Student: A phenylalanine on a beta strand lies amid the binding site on our target, the bacterial large ribosomal subunit protein uL18.

The target sequence is: MAQKRKIRHKRVRAKISGTTQKPRLSVYRSNKHLFLQLIDDEKNKTLLSVSDREFKSKKKNLKKSDAAYEAGKLLAKKAKEKNIKKAVFDRGGYQYHGRVRRVAEGAREGGLEF

The starting nanobody, numbered sequentially along its chain, is: EVQLVESGGGLVQPGGSLTLSCAASGSTSSIFVMAWYRQAPGKKRELVAGIESDGSTNYMDSVKGRFTISRDNAKNSVYLQMNSLRAEDTAVYYCAAMAKRELYFYDQYWGQGTLVTVSS

Here is the predicted structure of the unmutated complex.
Amino acid sequence: MAQKRKIRHKRVRAKISGTTQKPRLSVYRSNKHLFLQLIDDEKNKTLLSVSDREFKSKKKNLKKSDAAYEAGKLLAKKAKEKNIKKAVFDRGGYQYHGRVRRVAEGAREGGLEF
Amino acid sequence: EVQLVESGGGLVQPGGSLTLSCAASGSTSSIFVMAWYRQAPGKKRELVAGIESDGSTNYMDSVKGRFTISRDNAKNSVYLQMNSLRAEDTAVYYCAAMAKRELYFYDQYWGQGTLVTVSS
């Protein structure tokens, strides 16, 4: 009982802060493009950044949601190459929109846990 | 590589104004986005405003109508005009740039940060 409550408190306080081993997946969303970053908040450093910008220009049939999925998947695969398996997903000031969900789906398919 | 140098932080009274500046140097032709983030004690670093190479802007809701981001392409600089400042705007403000490294991949660069304190 007491240890379960103590663990819950700790997780709430660290909920949206990233580290080298478990960085924060942050999304910058414009009307046209997504930029995805894995951020180490303790070192104030971006470990990896990917954009969906070139997916749409390379594949005419590709919808925004599919480009978001591919960008998330690519980010996760590249994170794996850097020995990053886990992240804290940060929706930012953007609550749920289809593209943000598709990023998360792609990142999970690419092997990133959150 | 890209280096970012911020200036303009300081102590200001509530309701006051302050202009932050950020100059980029190095491989600046690849910069697609320049932005301001801020980090208050105990909080995550969060986007305040961003400006893309085509002039498109993006603002967090709490600063809309009070803050204006602008750029000077000739000087590779971005500015944040902050008006009607409030105590909750107190934070370290960081300049950031997103620069294309290769197809699909971008590097994000950070400045050292400039402290803005809004206090009577």

How do they meet?

Tutor: That residue, the target's Phe35, touches the binder's CDR1 and CDR3 loops, while CDR3 also pairs its backbone with the target's Ser49 and Ser51. Every structure and effect on binding here comes from computation, not experiment.

Student: Would swapping the starting design for the Y106K variant improve our hit?

Tutor: No, a large setback is predicted. In CDR3, Tyr106 rests against the target's Phe35 and Ser51 and hydrogen-bonds to Ser49, Arg53 and Glu54. With lysine, no reliable binding arrangement emerges, perhaps because a flexible, charged chain cannot replace the ring.

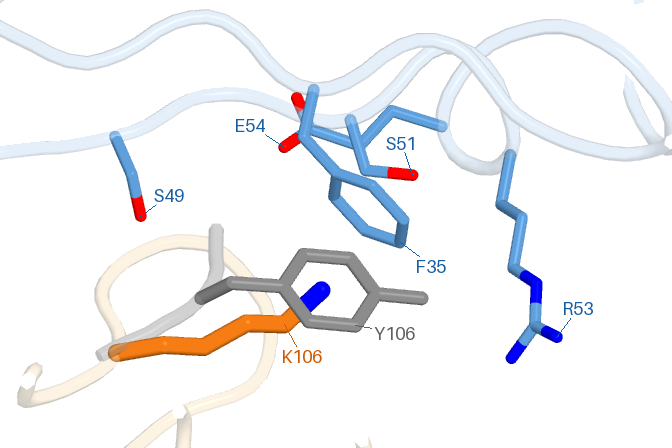
Y106K is shown near the target's Phe35, Ser51 and Arg53, with the old side chain gray, the new one orange and target residues blue. Dashes in these pictures mark polar contacts in a single prediction; the text follows the consensus of the predictions, so the two can differ.

Student: Does Y104Q improve complementarity at the interface?

Tutor: No, predicted binding worsens. CDR3's Tyr104 lies against the target's Glu54, Phe55 and Leu74. The glutamine variant cannot be placed with confidence; a polar amide probably suits this partly greasy patch poorly.

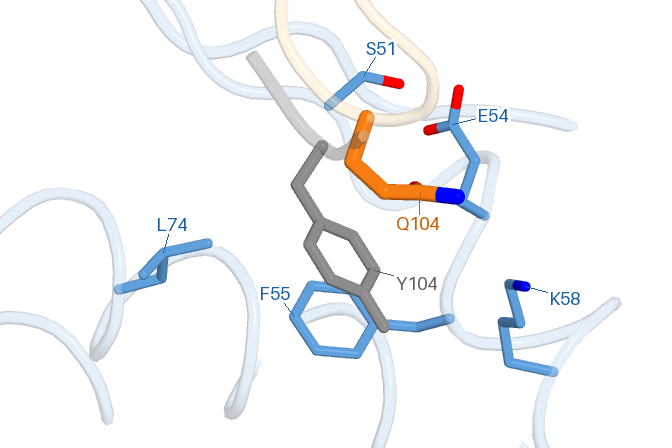
Y104Q is overlaid on the earlier pose beside the target's Glu54, Phe55 and Leu74.

Student: With M98V/Y104L, would the binder hold on more firmly?

Tutor: No, it is expected to hold far less firmly. The pair removes Tyr104's ring and shortens CDR3's Met98, which touches the target's Tyr28 and Phe35. The resulting pose is uncertain, and neither substitution can be blamed alone.

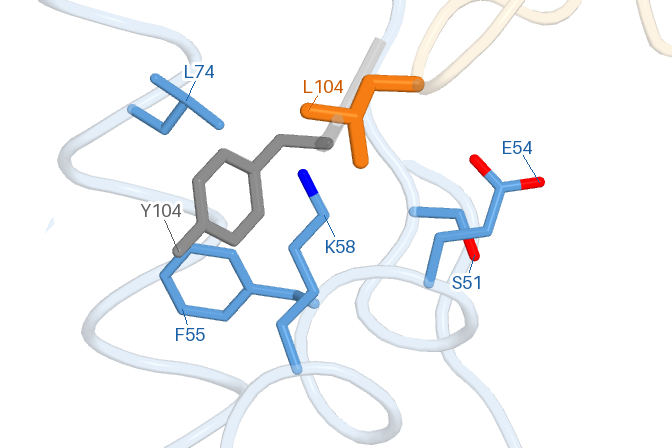
Y104L is shown near the target's Ser51, Phe55 and Leu74.

Student: Would F32Y/M98F make a better hit?

Tutor: Yes, a predicted improvement, and it becomes the current lead. CDR1's residue 32 still touches the target's His33, Phe35 and Arg53, and binder residue 98 still meets Tyr28 and Phe35. A ring at 98 may fit those aromatic neighbours better, but either substitution could be responsible.

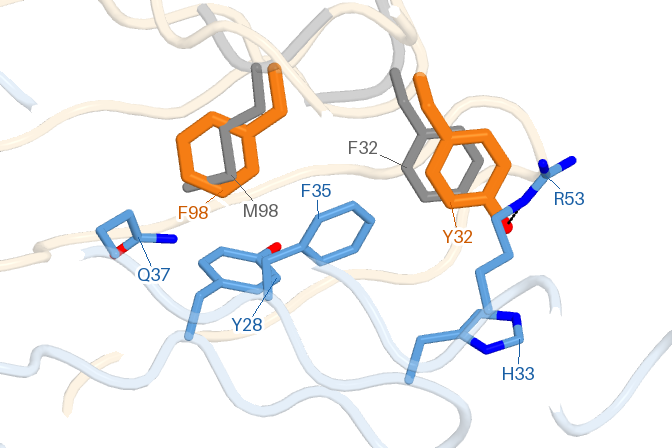
F32Y/M98F is shown among the target's Tyr28, His33, Phe35 and Arg53.

Student: Does N58E/F98W improve the fit?

Tutor: No, computed binding worsens. CDR2's Asn58 hydrogen-bonds to the target's Arg29 backbone, whereas glutamate only grazes that region. Tryptophan keeps the target's Phe35 but trades Tyr28 for Gln37. Either the lost bond or the bulkier ring could be costly.

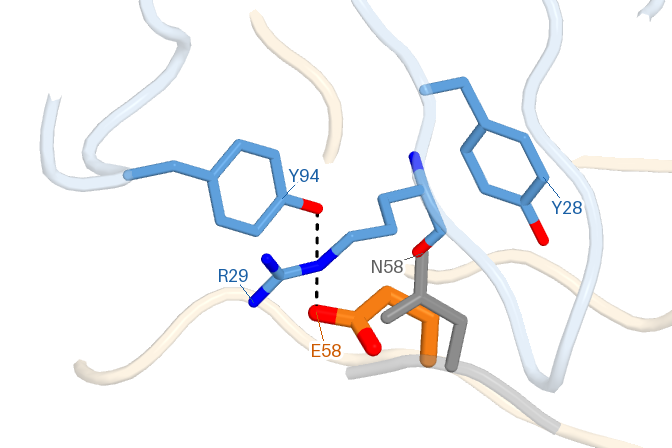
N58E is shown beside the target's Tyr28, Arg29 and Tyr94.

Student: Would L103P give a firmer hold?

Tutor: No, the modelled hold is about as firm as before, so leucine stays. CDR3's Leu103 touches the target's Glu54 and Lys58. Proline only brushes Glu54, but the binder's Tyr104 picks up Lys58, possibly compensating.

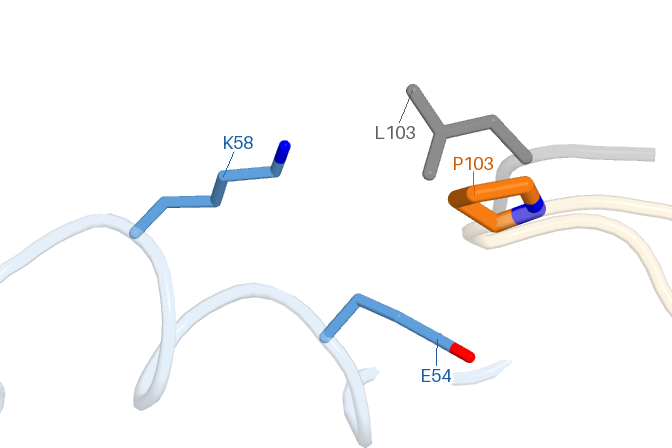
L103P is shown with the target's Glu54 and Lys58.

Student: Would swapping the current lead for the Y106F variant help?

Tutor: Yes, a large improvement is predicted, and it is carried forward. Dropping the hydroxyl sacrifices hydrogen bonds to the target's Arg53 and Glu54, but the ring now meets Gln37, Ser49 and Val50 as well as Phe35 and Ser51. The binder's Tyr32 takes over bonding to Glu54. Broader packing apparently outweighs the hydroxyl's bonds.

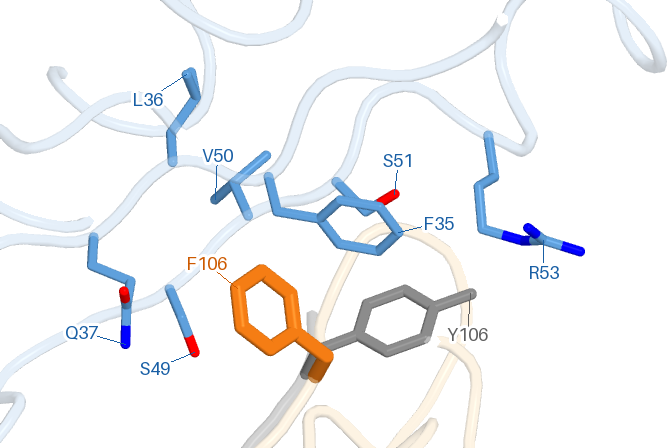
Y106F is shown among the target's Phe35, Gln37, Ser49, Val50 and Ser51.

Student: Does Y32I improve complementarity?

Tutor: No, predicted binding worsens sharply. Isoleucine still touches the target's Phe35 and Arg53 but cannot hydrogen-bond to Glu54. Tyrosine's hydroxyl, its flat ring, or both seem important.

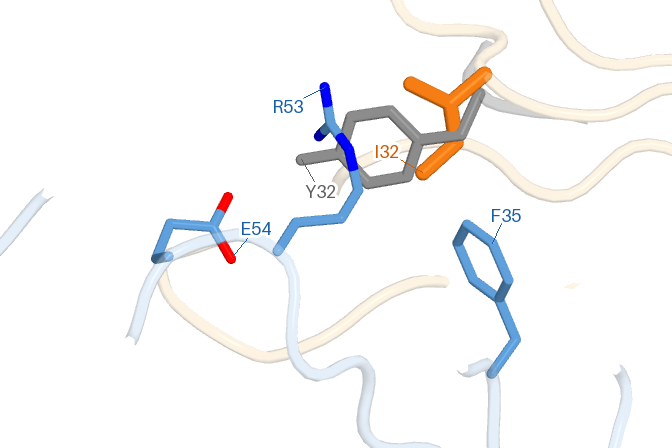
Y32I is shown near the target's Phe35, Arg53 and Glu54.

Student: With Phe106 now in the binder, would L103P tighten its hold?

Tutor: No, the expected hold is again about the same, and leucine remains. Proline keeps the target's Glu54 and cedes Lys58 to the binder's Tyr104, suggesting that leucine's side chain is dispensable.

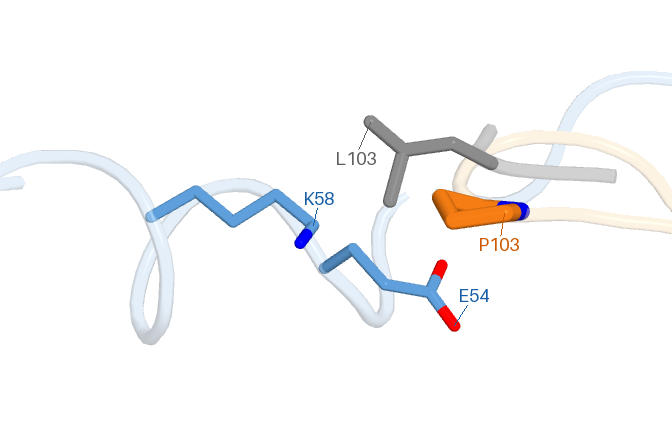
L103P is shown beside the target's Glu54 and Lys58.

Student: Would the S56G variant be a better hit?

Tutor: No, it is predicted to be a lateral change and is not kept. CDR2's Ser56 has no consistent target contact, and glycine merely skims the target's Asn31, so little seems to be at stake.

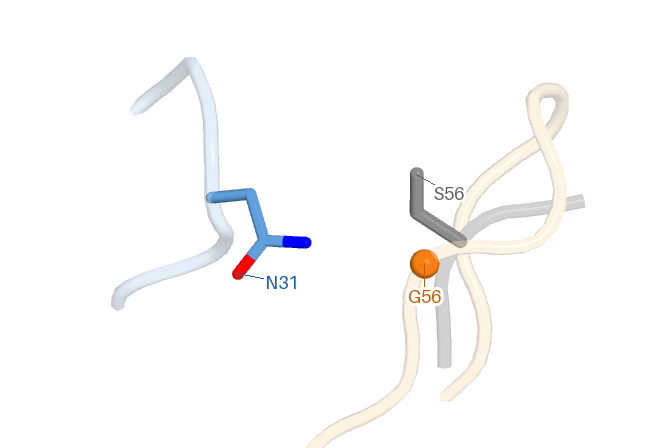
S56G is shown with the target's Asn31.

Student: Does N58I improve the interface?

Tutor: No, computed binding is essentially unchanged, so asparagine stays. Isoleucine retains the target's Tyr28 and exchanges the Arg29 hydrogen bond for contact with Ser30, plausibly an even trade.

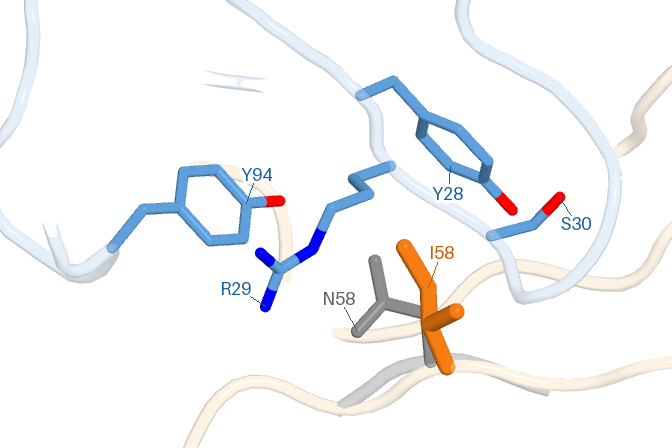
N58I is shown near the target's Tyr28, Arg29 and Ser30.

Student: With F105L/F106Y, would the binder grip more firmly?

Tutor: No, less firmly in the prediction. CDR3's Phe105 spans the target's Val50, Leu74 and Lys78, while leucine reaches only Lys78. Tyrosine at 106 regains its bond to the target's Glu54 but loses Gln37 and Val50. Both substitutions thin the packing, though leucine's own cost is not isolated.

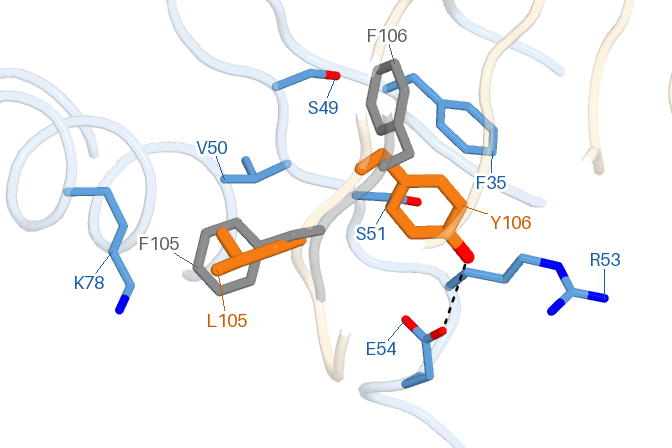
F105L/F106Y is shown among the target's Phe35, Val50, Glu54 and Lys78.

Student: Would F98M/F106Y improve on the current lead?

Tutor: No, it is a large predicted setback. Both positions revert to their starting residues and lose the target's Gln37, and the binder's Tyr32 switches its hydrogen bond from Glu54 to Arg53. This agrees with the earlier preference for Phe106, but leaves methionine's share unclear.

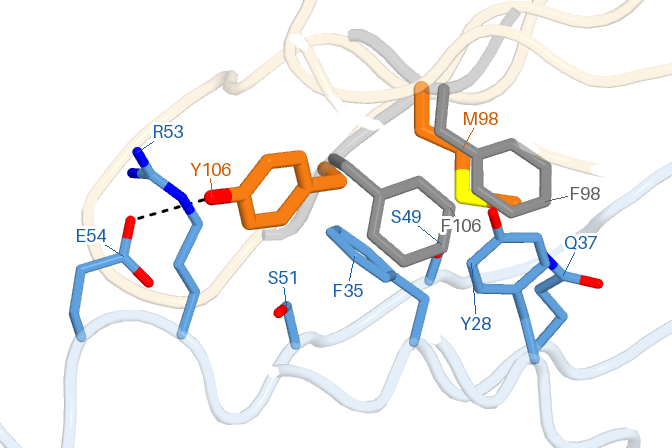
F98M/F106Y is shown among the target's Tyr28, Phe35, Gln37 and Glu54.

Student: Does N58V/F105I improve complementarity?

Tutor: No, modelled binding worsens. Valine touches the target's Tyr28 and Ser30, just as the tolerated isoleucine at 58 does. Isoleucine at 105, however, loses the target's Leu74 and hardly reaches Val50 or Lys78, making the missing ring the likelier cause.

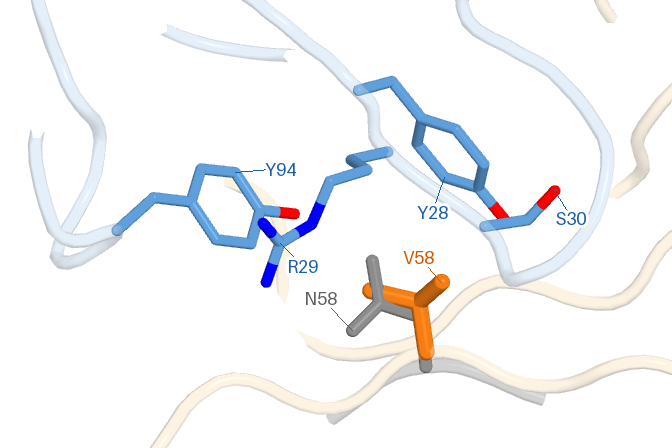
N58V is shown beside the target's Tyr28, Arg29 and Ser30.

Student: Would E52Y hold the target more firmly?

Tutor: No, the predicted hold is far weaker. CDR2's Glu52 sits against the target's Ser30 and hydrogen-bonds to it. A bulky ring may crowd that loop, but the variant has no dependable pose to confirm this.

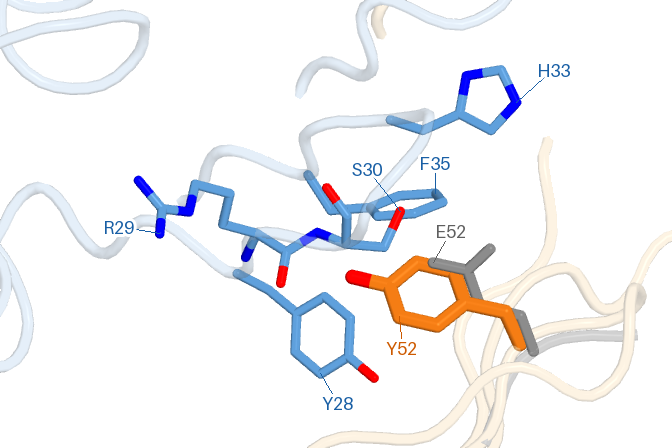
E52Y is overlaid on the earlier pose near the target's Tyr28, Ser30 and His33.

Student: Would switching to the Y32E variant improve our hit?

Tutor: No, a large setback is expected. Glutamate forms a salt bridge with the target's Arg53 but gives up Phe35 and the bond to Glu54, and the binder's Phe105 loses Leu74. An attractive charge pair apparently cannot replace tyrosine, and nearby Glu54 may repel the new acid.

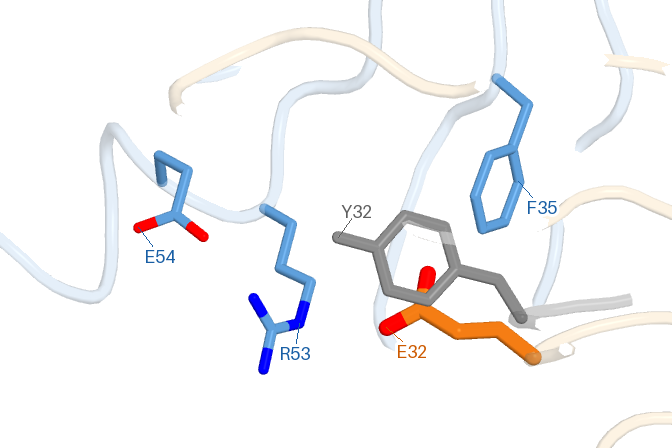
Y32E is shown with the target's Phe35, Arg53 and Glu54.

Student: Does Q108I improve the fit with the target?

Tutor: Yes, predicted binding improves, making this the current lead. CDR3's Gln108 hydrogen-bonds to the target's Gln37 and Thr46, and isoleucine nestles against the same pair instead. Polar residues offer carbon surfaces too, and covering them may be worth more than hydrogen bonds that compete with water.

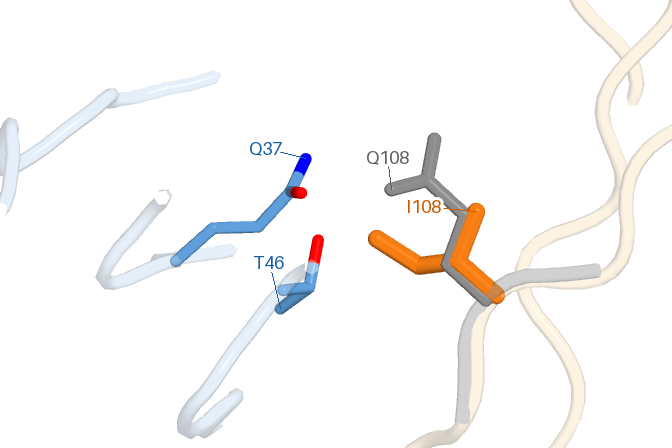
Q108I is shown beside the target's Gln37 and Thr46.

Student: With F106I, would the binder hold on more firmly?

Tutor: No, less firmly by computation, so phenylalanine stays. Isoleucine keeps the target's Phe35 and the backbone bond to Ser49 but loses Gln37, Val50 and Ser51. Being nonpolar seems insufficient without the ring's breadth.

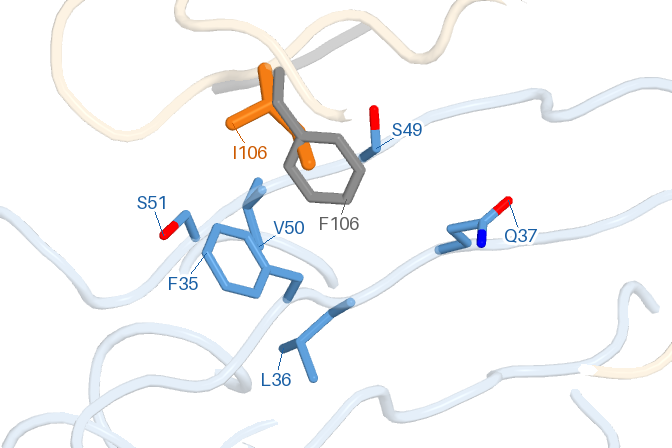
F106I is shown among the target's Phe35, Gln37, Ser49, Val50 and Ser51.

Student: Which design comes out best overall?

Tutor: The one carrying F32Y/M98F/Y106F/Q108I, which has a confidently modelled interface and is predicted to bind far better than the start.

Its sequence is: EVQLVESGGGLVQPGGSLTLSCAASGSTSSIYVMAWYRQAPGKKRELVAGIESDGSTNYMDSVKGRFTISRDNAKNSVYLQMNSLRAEDTAVYYCAAFAKRELYFFDIYWGQGTLVTVSS

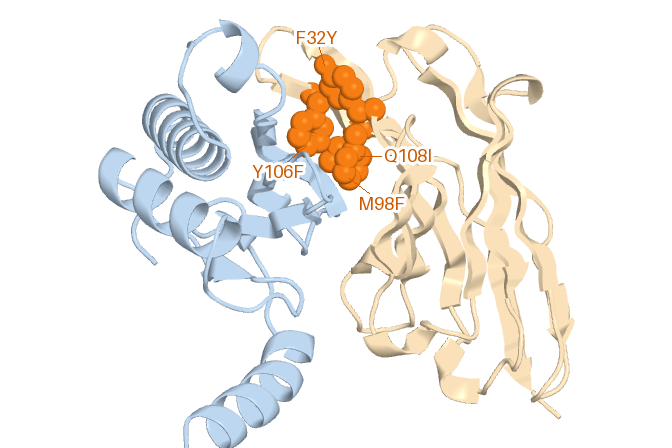
The final complex is shown with the target pale blue, the binder pale orange and the F32Y/M98F/Y106F/Q108I side chains as orange spheres.

Student: So what does this target want from a binder?

Tutor: The predictions favor an aromatic CDR3 stretch whose backbone pairs with the target's Ser49 to Ser51 strand. The binder's Tyr104 covers the target's Phe55 and Leu74, while Phe105 spans Val50, Leu74 and Lys78, although 105 is only ever changed alongside another position. The clearest gain is Phe106, a ring without a hydroxyl, against the target's Phe35 and Gln37.

Around that core, they favor the binder's Tyr32 bonding to the target's Glu54, Glu52 bonding to Ser30, and nonpolar Ile108 against Gln37 and Thr46. Phe98 plausibly suits the target's Tyr28 and Phe35, though its contribution is never isolated. Binder positions 56, 58 and 103 tolerate the single substitutions tried, without gain.

They disfavor replacing the rings at 32, 104, 106 and probably 105 with the aliphatic, polar or charged side chains tried there, putting tyrosine at 52, and giving up broad packing for an extra hydrogen bond or salt bridge.